Engineer: The target is the arginine transport ATP-binding protein ArtM from Bacillota.

Target sequence: MRVVIEKLNKKFKDHQVLKDVSLEVNDHEVVVVMGESGCGKTTLLRCLCDLEQPDAGKISLDDWVVYGGQSKLSRQERQRYHRLIGMVLQNYQLFPHRTVLENCCEAPVYQKLMNKQEAMVKARELLSQLNLLDQADQYPHTLSGGQKQRVAIARACMLQPEVLCFDEPTSALDANTIEQLYPLIDSLKEKMAVVIITHDEAFAKKVGTRVVRMHDINPLDEK

Starting minibinder sequence: MTYKLYGIMNGDILYILFIDDNGNIIIVPDIVFDADDEEDQEIVEAFLKVHAKELNATYEIVDLR

Backbone model:
């Protein structure tokens, strides 16, 4: 799936964070958006993932305008939008009182997109592919950072997204665990478009099919 | 560890948020709903009730629109 962001704007009260930001992500690409803390990377990702409402601009998934079109999305259209985009946030955002398996199943079941049995079968398949099946009944606090991240990836993939977004995927990981991400990102690229926001230049160079600096697409004069 | 749970309505977006005793925030990115849809509001409240009971916590729906 191709993602097109056109002249996206976002302001919080009197503070403009995004000004006329444009970005394209093609299918089977790993586009890494690089920048320093506070440059607007997280806000851009959250707008793309429908966690933050833009003020102006346009977002399209292939020929489908999901933001900035003639009319608001219906409920079913909005659910489809959310199913197409998976998200792995900084600090993984796992439910602390849920097992690994339950973390994967919660969203699809609550949104009535799968029954519980379908969700458990899919989750076990994904966990097996990520070498986490033995941890299926464990809780997040028992996991390493790399294991938590792979659970977050499994959860994000439950609805078979066509775009997967990562917010600072290396920030809490040691060097050996970061190296384990390289083949995983490469594998995900074979199935979908991948968007990564980060300040980790070594990681960006290793996994990115294209690297974009946030400063070049967000023309705010920030020092 | 104790938690406070929230359903946050921000623009057209309804999402779920957990805050712990230390002020750490857990945003639930896989569960995003339409803030203007009454069925979605009911689903989110049902979710919050179940999780709050299990965590021995309270929940609140907050409208930032």
């Amino acid at each position: 799936m191709r993602v097109v962001i056109e002249k996206l704007n976002k302001k919080f009260k009197d503070h403009q964070v995004l000004k006329d930001v444009s970005l394209e992500v093609n299918d089977h690409e790993v586009v890494v958006v690089m920048g320093e803390s506070g440059c607007g990377k997280t806000t851009l990702l959250r707008c793309l993932c429908d966690l933050e409402q833009p003020d102006a601009g346009k977002i399209s998934l292939d020929d489908w305008v999901v933001y900035g079109g003639q009319s608001k999305l219906s409920r079913q259209e909005r659910q489809r939008y959310h199913r197409l985009i998976g998200m792995v946030l900084q600090n993984y955002q796992l439910f602390p009182h849920r097992t690994v398996l339950e973390n994967c199943c919660e969203a699809p079941v609550y949104q009535k997109l799968m029954n519980k049995q379908e969700a458990m079968v899919k989750a076990r398949e994904l966990l097996s592919q990520l070498n986490l099946l033995d941890q299926a009944d464990q809780y997040p606090h028992t996991l390493s950072g790399g294991q938590k991240q792979r659970v977050a990836i499994a959860r994000a993939c439950m609805l078979q997204p066509e775009v997967l977004c990562f917010d600072e995927p290396t920030s809490a990981l040691d060097a050996n665990t970061i190296e384990q991400l390289y083949p995983l990102i490469d594998s995900l690229k074979e199935k979908m478009a991948v968007v990564i926001i980060t300040h980790d230049e070594a990681f960006a160079k290793k996994v990115g099919t294209r690297v974009v600096r946030m400063h070049d697409i967000n023309p705010l004069d920030e020092k | 560890m104790t938690y406070k749970l929230y359903g946050i309505m921000n623009g057209d977006i309804l999402y779920i948020l957990f805050i712990d005793d230390n002020g750490n925030i857990i945003i639930v990115p896989d569960i995003v709903f339409d803030a203007d849809d009454e069925e979605d509001q009911e689903i989110v409240e049902a979710f919050l009730k179940v999780h709050a009971k299990e965590l021995n916590a309270t929940y609140e729906i907050v409208d930032l629109r």

Analyst: Every structure and every effect on binding described here comes from computation, not experiment.

Engineer: True or false: the I31L variant would outperform the starting design in binding ArtM.

Analyst: True, by a wide predicted margin. In this binder loop, isoleucine touches target A107, while leucine also reaches Q111. The two are equal in size, so leucine's branching probably fits better. This variant becomes the template for the next mutations.

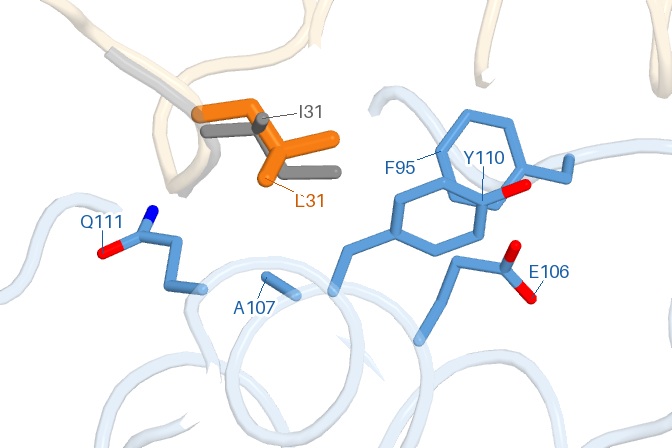
I31L with target F95, E106, A107, Y110 and Q111, showing the old side chain in gray, the new in orange and target residues in blue. Only one of the repeated predictions is pictured each time, with dashes for its possible hydrogen bonds; only those that persist from model to model count as bonds in the text.

Engineer: Does N10H+F18A improve binding, or is it a liability?

Analyst: It's a predicted liability, so the template stays. Binder position 10, in the first strand, only grazes the target either way. In the second strand, alanine gives up F18's packing against target F95 and H97. That is the likelier cause, though this trial doesn't separate the mutations.

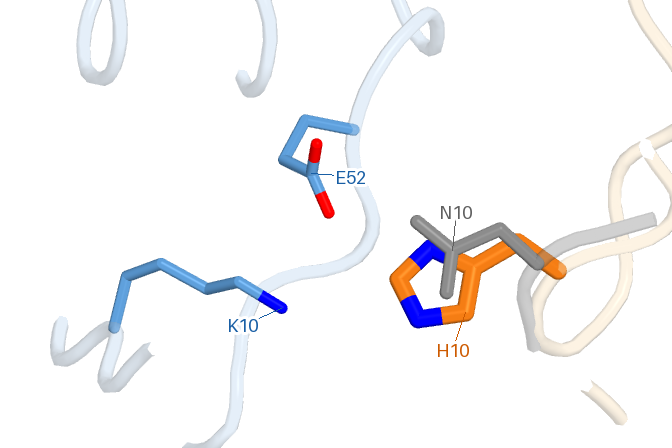
N10H with target K10 and E52.

Engineer: How does H51R+E54I compare with the template in affinity?

Analyst: It falls far short in the prediction. On the template's helix, H51 hydrogen-bonds to target H97 and E106, and E54 forms a salt bridge with target R98. The variant can't be placed reliably, so its contacts are unknown.

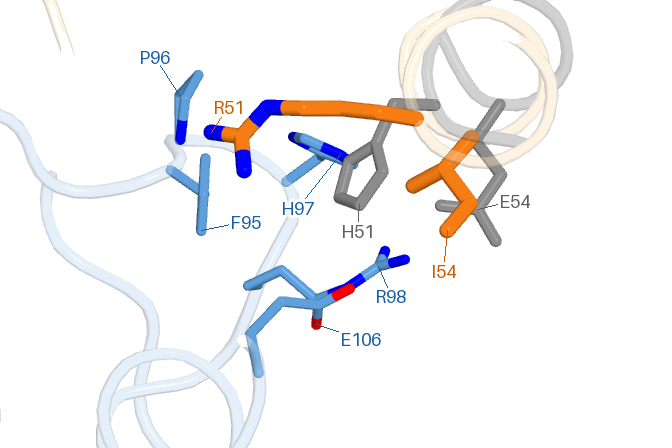
H51R+E54I laid onto the template's pose, with target F95, P96, H97, R98 and E106.

Engineer: Should I expect I25H to leave binding intact, or change it?

Analyst: Expect it to stay about the same. In the binder's third strand, isoleucine only brushes target Q93, whereas histidine makes a backbone hydrogen bond to it. That brings no clear benefit, and the template keeps I25.

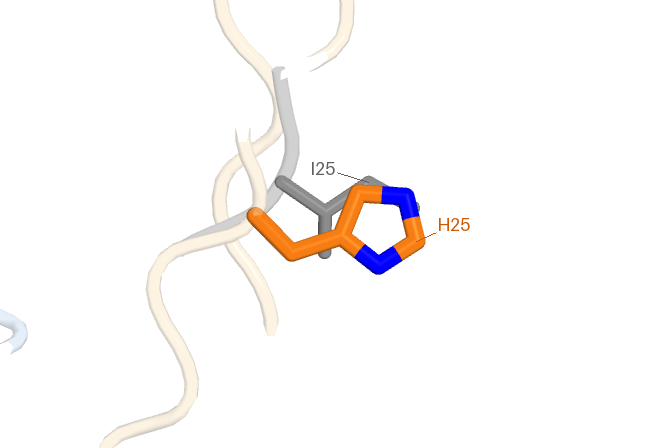
I25H, with no target residue close enough to draw.

Engineer: Determine whether binding rises after D30L.

Analyst: No, predicted binding falls sharply. Leucine in this binder loop packs against target A107, R155 and A156 and keeps the backbone hydrogen bond to Q111, but aspartate's salt bridge to R155 is gone. Nonpolar contact seems a poor substitute for that charge pair.

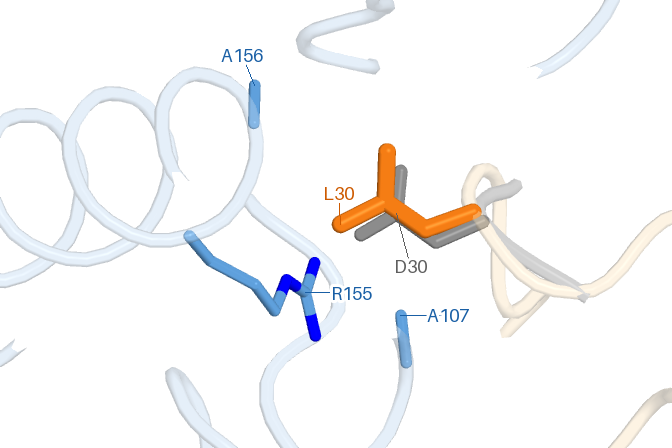
D30L with target A107, R155 and A156.

Engineer: What is your best estimate: does D12E+L31Y strengthen, weaken or preserve binding?

Analyst: It weakens binding, by this prediction. At binder loop position 12, the longer glutamate moves the salt bridge from target K72 to R78. Tyrosine at 31 spreads over target F95, E106, A107 and Y110, but both it and binder F33 lose contact with target Q111. Either mutation could be responsible.

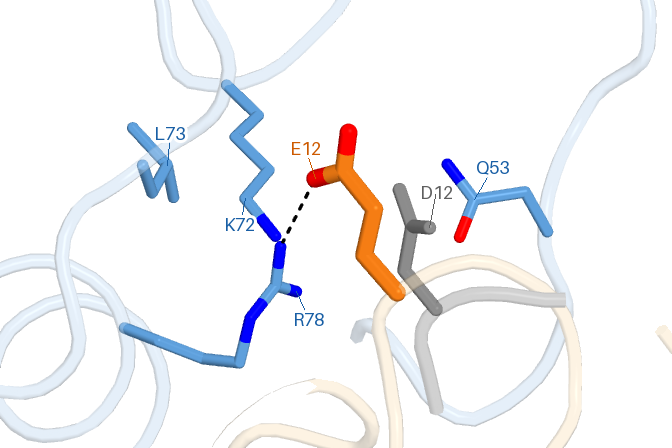
D12E with target Q53, K72, L73 and R78.

Engineer: True or false: L31Y alone would outperform the template.

Analyst: False, it is predicted to underperform badly. Tyrosine again touches more of the target and hydrogen-bonds to its A107 backbone, yet binder positions 31 and 33 again lose target Q111. The bulky ring may shift the loop. The previous trial's loss is milder, so D12E may partly cushion it. Neither mutation is kept.

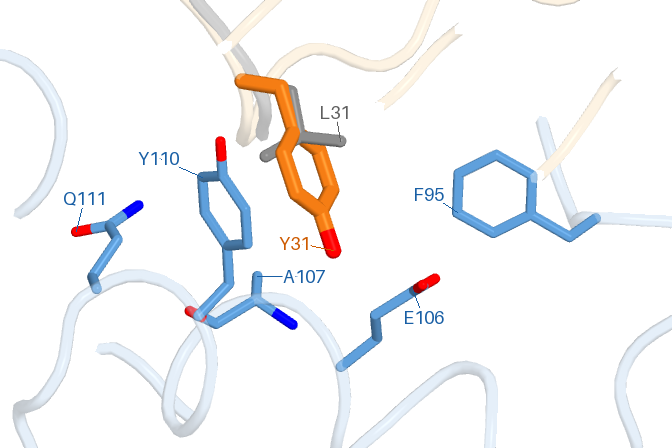
L31Y with target F95, E106, A107, Y110 and Q111.

Engineer: Is H51Q an improvement or a liability?

Analyst: A severe liability, as modelled. Glutamine still hydrogen-bonds to target H97 and picks up R98, but loses the bond to E106 and the packing against H97. Histidine's ring probably supplies a geometry that a flexible amide can't reproduce.

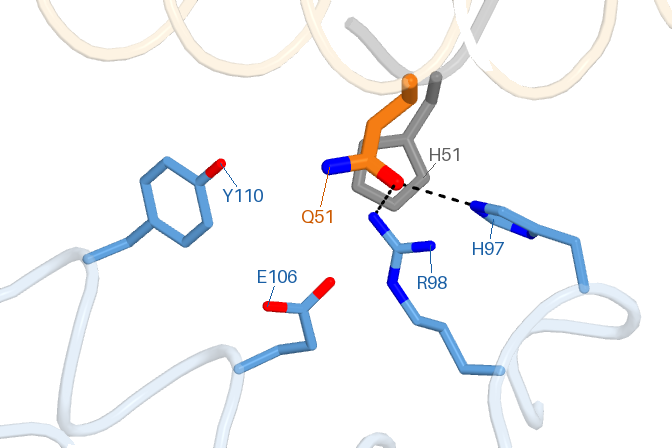
H51Q with target H97, R98, E106 and Y110.

Engineer: How does the affinity of V28P+E54D compare with the template's?

Analyst: Its predicted affinity is far higher, and it becomes the template. Proline keeps valine's contact with target F95, and the shorter aspartate keeps the salt bridge to target R98 while leaving H97. Binder I26 and L31 now also rest against target F95, although binder Y3 and I27 lose some packing. Proline may stiffen its loop in a favorable shape, but neither mutation can be credited alone.

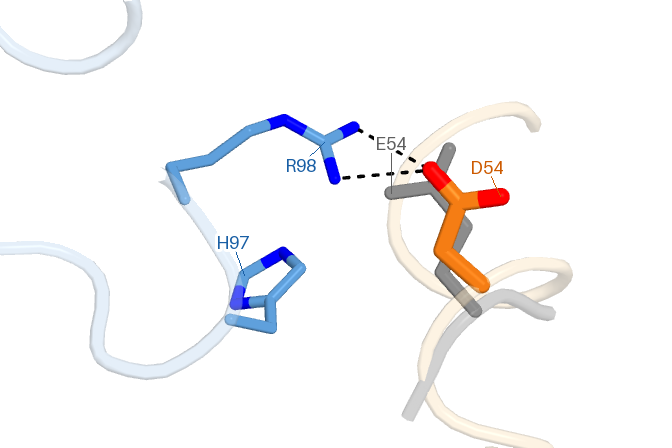
E54D with target H97 and R98.

Engineer: Should I expect I13V to change binding?

Analyst: No, computed binding stays essentially intact. In the binder's second strand, the smaller valine holds on to target D50 and Q53 but no longer reaches L51 or E52, suggesting those contacts add little. The template keeps I13.

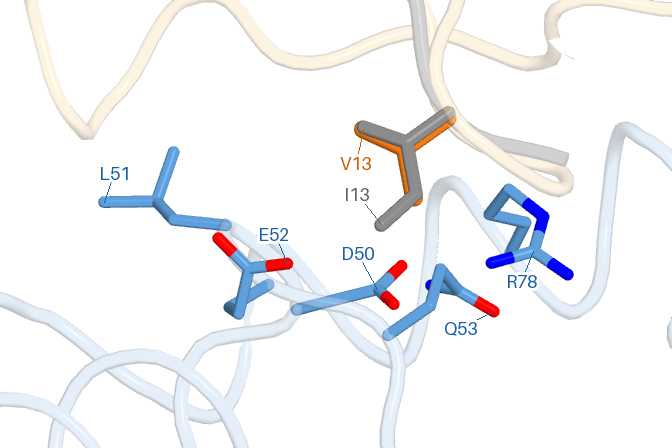
I13V with target D50, L51, E52, Q53 and R78.

Engineer: Determine whether binding rises after I26M+F33V.

Analyst: No, it is predicted to fall. Both binder strand positions keep their target partners: Q93, F95 and P96 for position 26, and Q111 for 33. Elsewhere, binder L31 trades target F95 for Q111, and binder I13 loses target E52 and Q53. These shifts don't single out a cause.

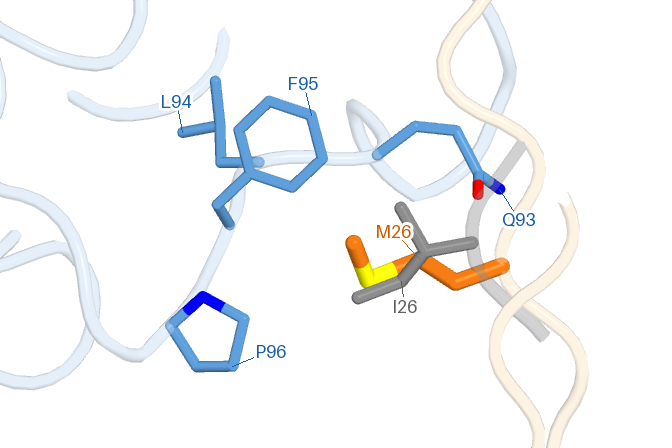
I26M with target Q93, L94, F95 and P96.

Engineer: By your best estimate, does I43F strengthen, weaken or preserve binding?

Analyst: It greatly weakens modelled binding. Isoleucine on the binder's helix sits against target Y110, whereas phenylalanine only skims Y110 and R75. Binder D12 also loses its salt bridge to target K72 and some contact with Q53. The ring may fit poorly enough to nudge the whole binder.

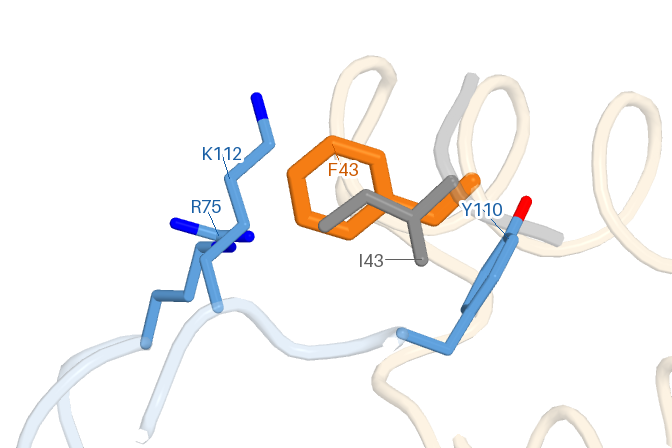
I43F with target R75, Y110 and K112.

Engineer: True or false: V32T+V50M would outperform the template.

Analyst: False, it is expected to underperform. In the binder's fourth strand, threonine keeps valine's contact with target L51 and its backbone bond to H82, but swaps packing against H82 for another hydrogen bond. Binder helix position 50 hardly meets the target either way. Position 32 may prefer a nonpolar side chain, though this trial doesn't isolate it.

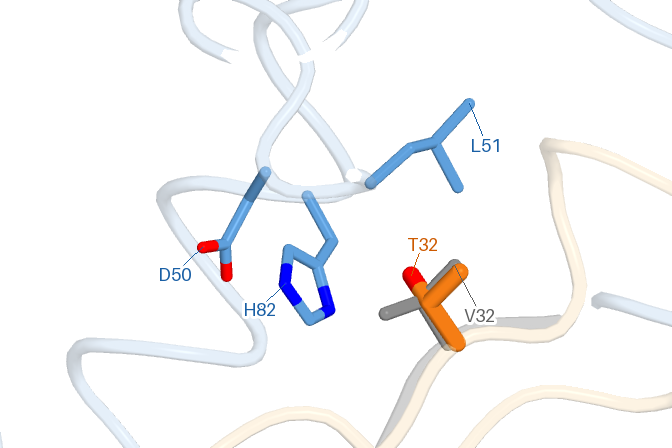
V32T with target D50, L51 and H82.

Engineer: Does Y3F+H51L improve binding, or is it a liability?

Analyst: It's a large predicted liability. Y3, in the binder's first strand, has only a faint contact with target P96 to lose. Leucine at 51 retains target F95 but forfeits packing against H97 and R98 and the hydrogen bonds to H97 and E106. Given H51Q, the missing histidine is the likelier cause.

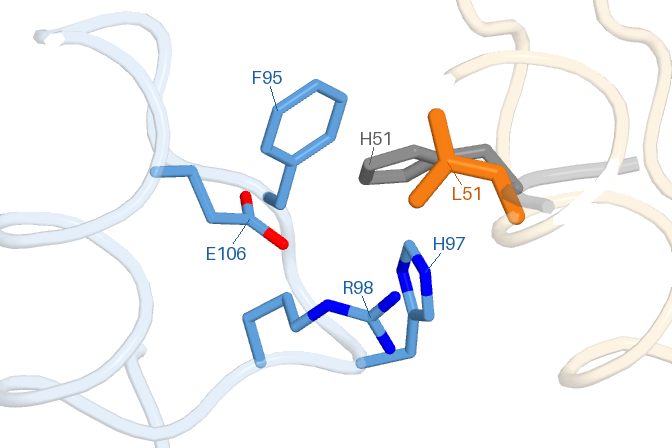
H51L with target F95, H97, R98 and E106.

Engineer: How does L31M+H51Y compare with the template in affinity?

Analyst: It falls far short, as computed. Methionine keeps target A107 but exchanges F95 for Y110. Tyrosine hydrogen-bonds to target R98 and E106 yet loses H97, and binder I26 comes away from target F95. Poorer fit around F95 and H97 may explain it, with either mutation contributing.

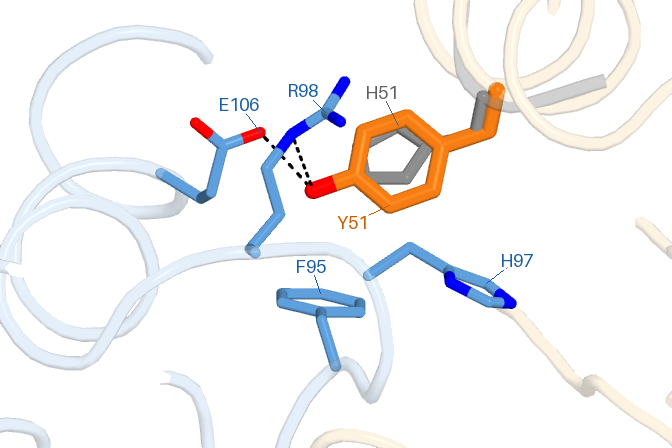
H51Y with target F95, H97, R98 and E106.

Engineer: Which design ranks best overall?

Analyst: The I31L+V28P+E54D variant, predicted to bind far better than the start.

Its sequence: MTYKLYGIMNGDILYILFIDDNGNIIIPPDLVFDADDEEDQEIVEAFLKVHAKDLNATYEIVDLR

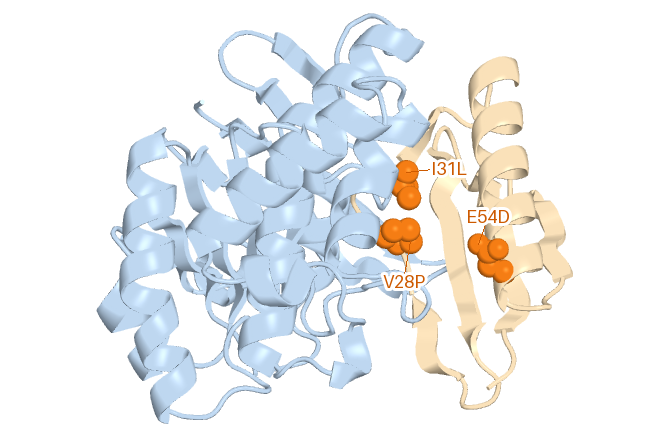
The whole final complex, with the target pale blue, the binder pale orange and the side chains that differ from the start as orange spheres.

Engineer: What does this target want from a binder?

Analyst: The predictions favor nonpolar cover for target F95, supplied by binder F18, I26, P28, L31 and F47. They favor leucine over isoleucine or tyrosine at binder position 31, isoleucine at 43 against target Y110, and probably valine at 32 against target L51 and H82.

Among polar contacts, they favor histidine at binder position 51, bridging target H97 and E106, and aspartate at 30, paired with target R155. The best design also sets acidic D12, D37, E39, D40 and D54 against the target's basic K72, R75, R78, R98 and K112. Binder positions 13 and 25 tolerate the mutations tried. The predictions argue against replacing H51, making position 30 nonpolar, or putting aromatic rings at 31 or 43, even where the new side chain touches more of the target.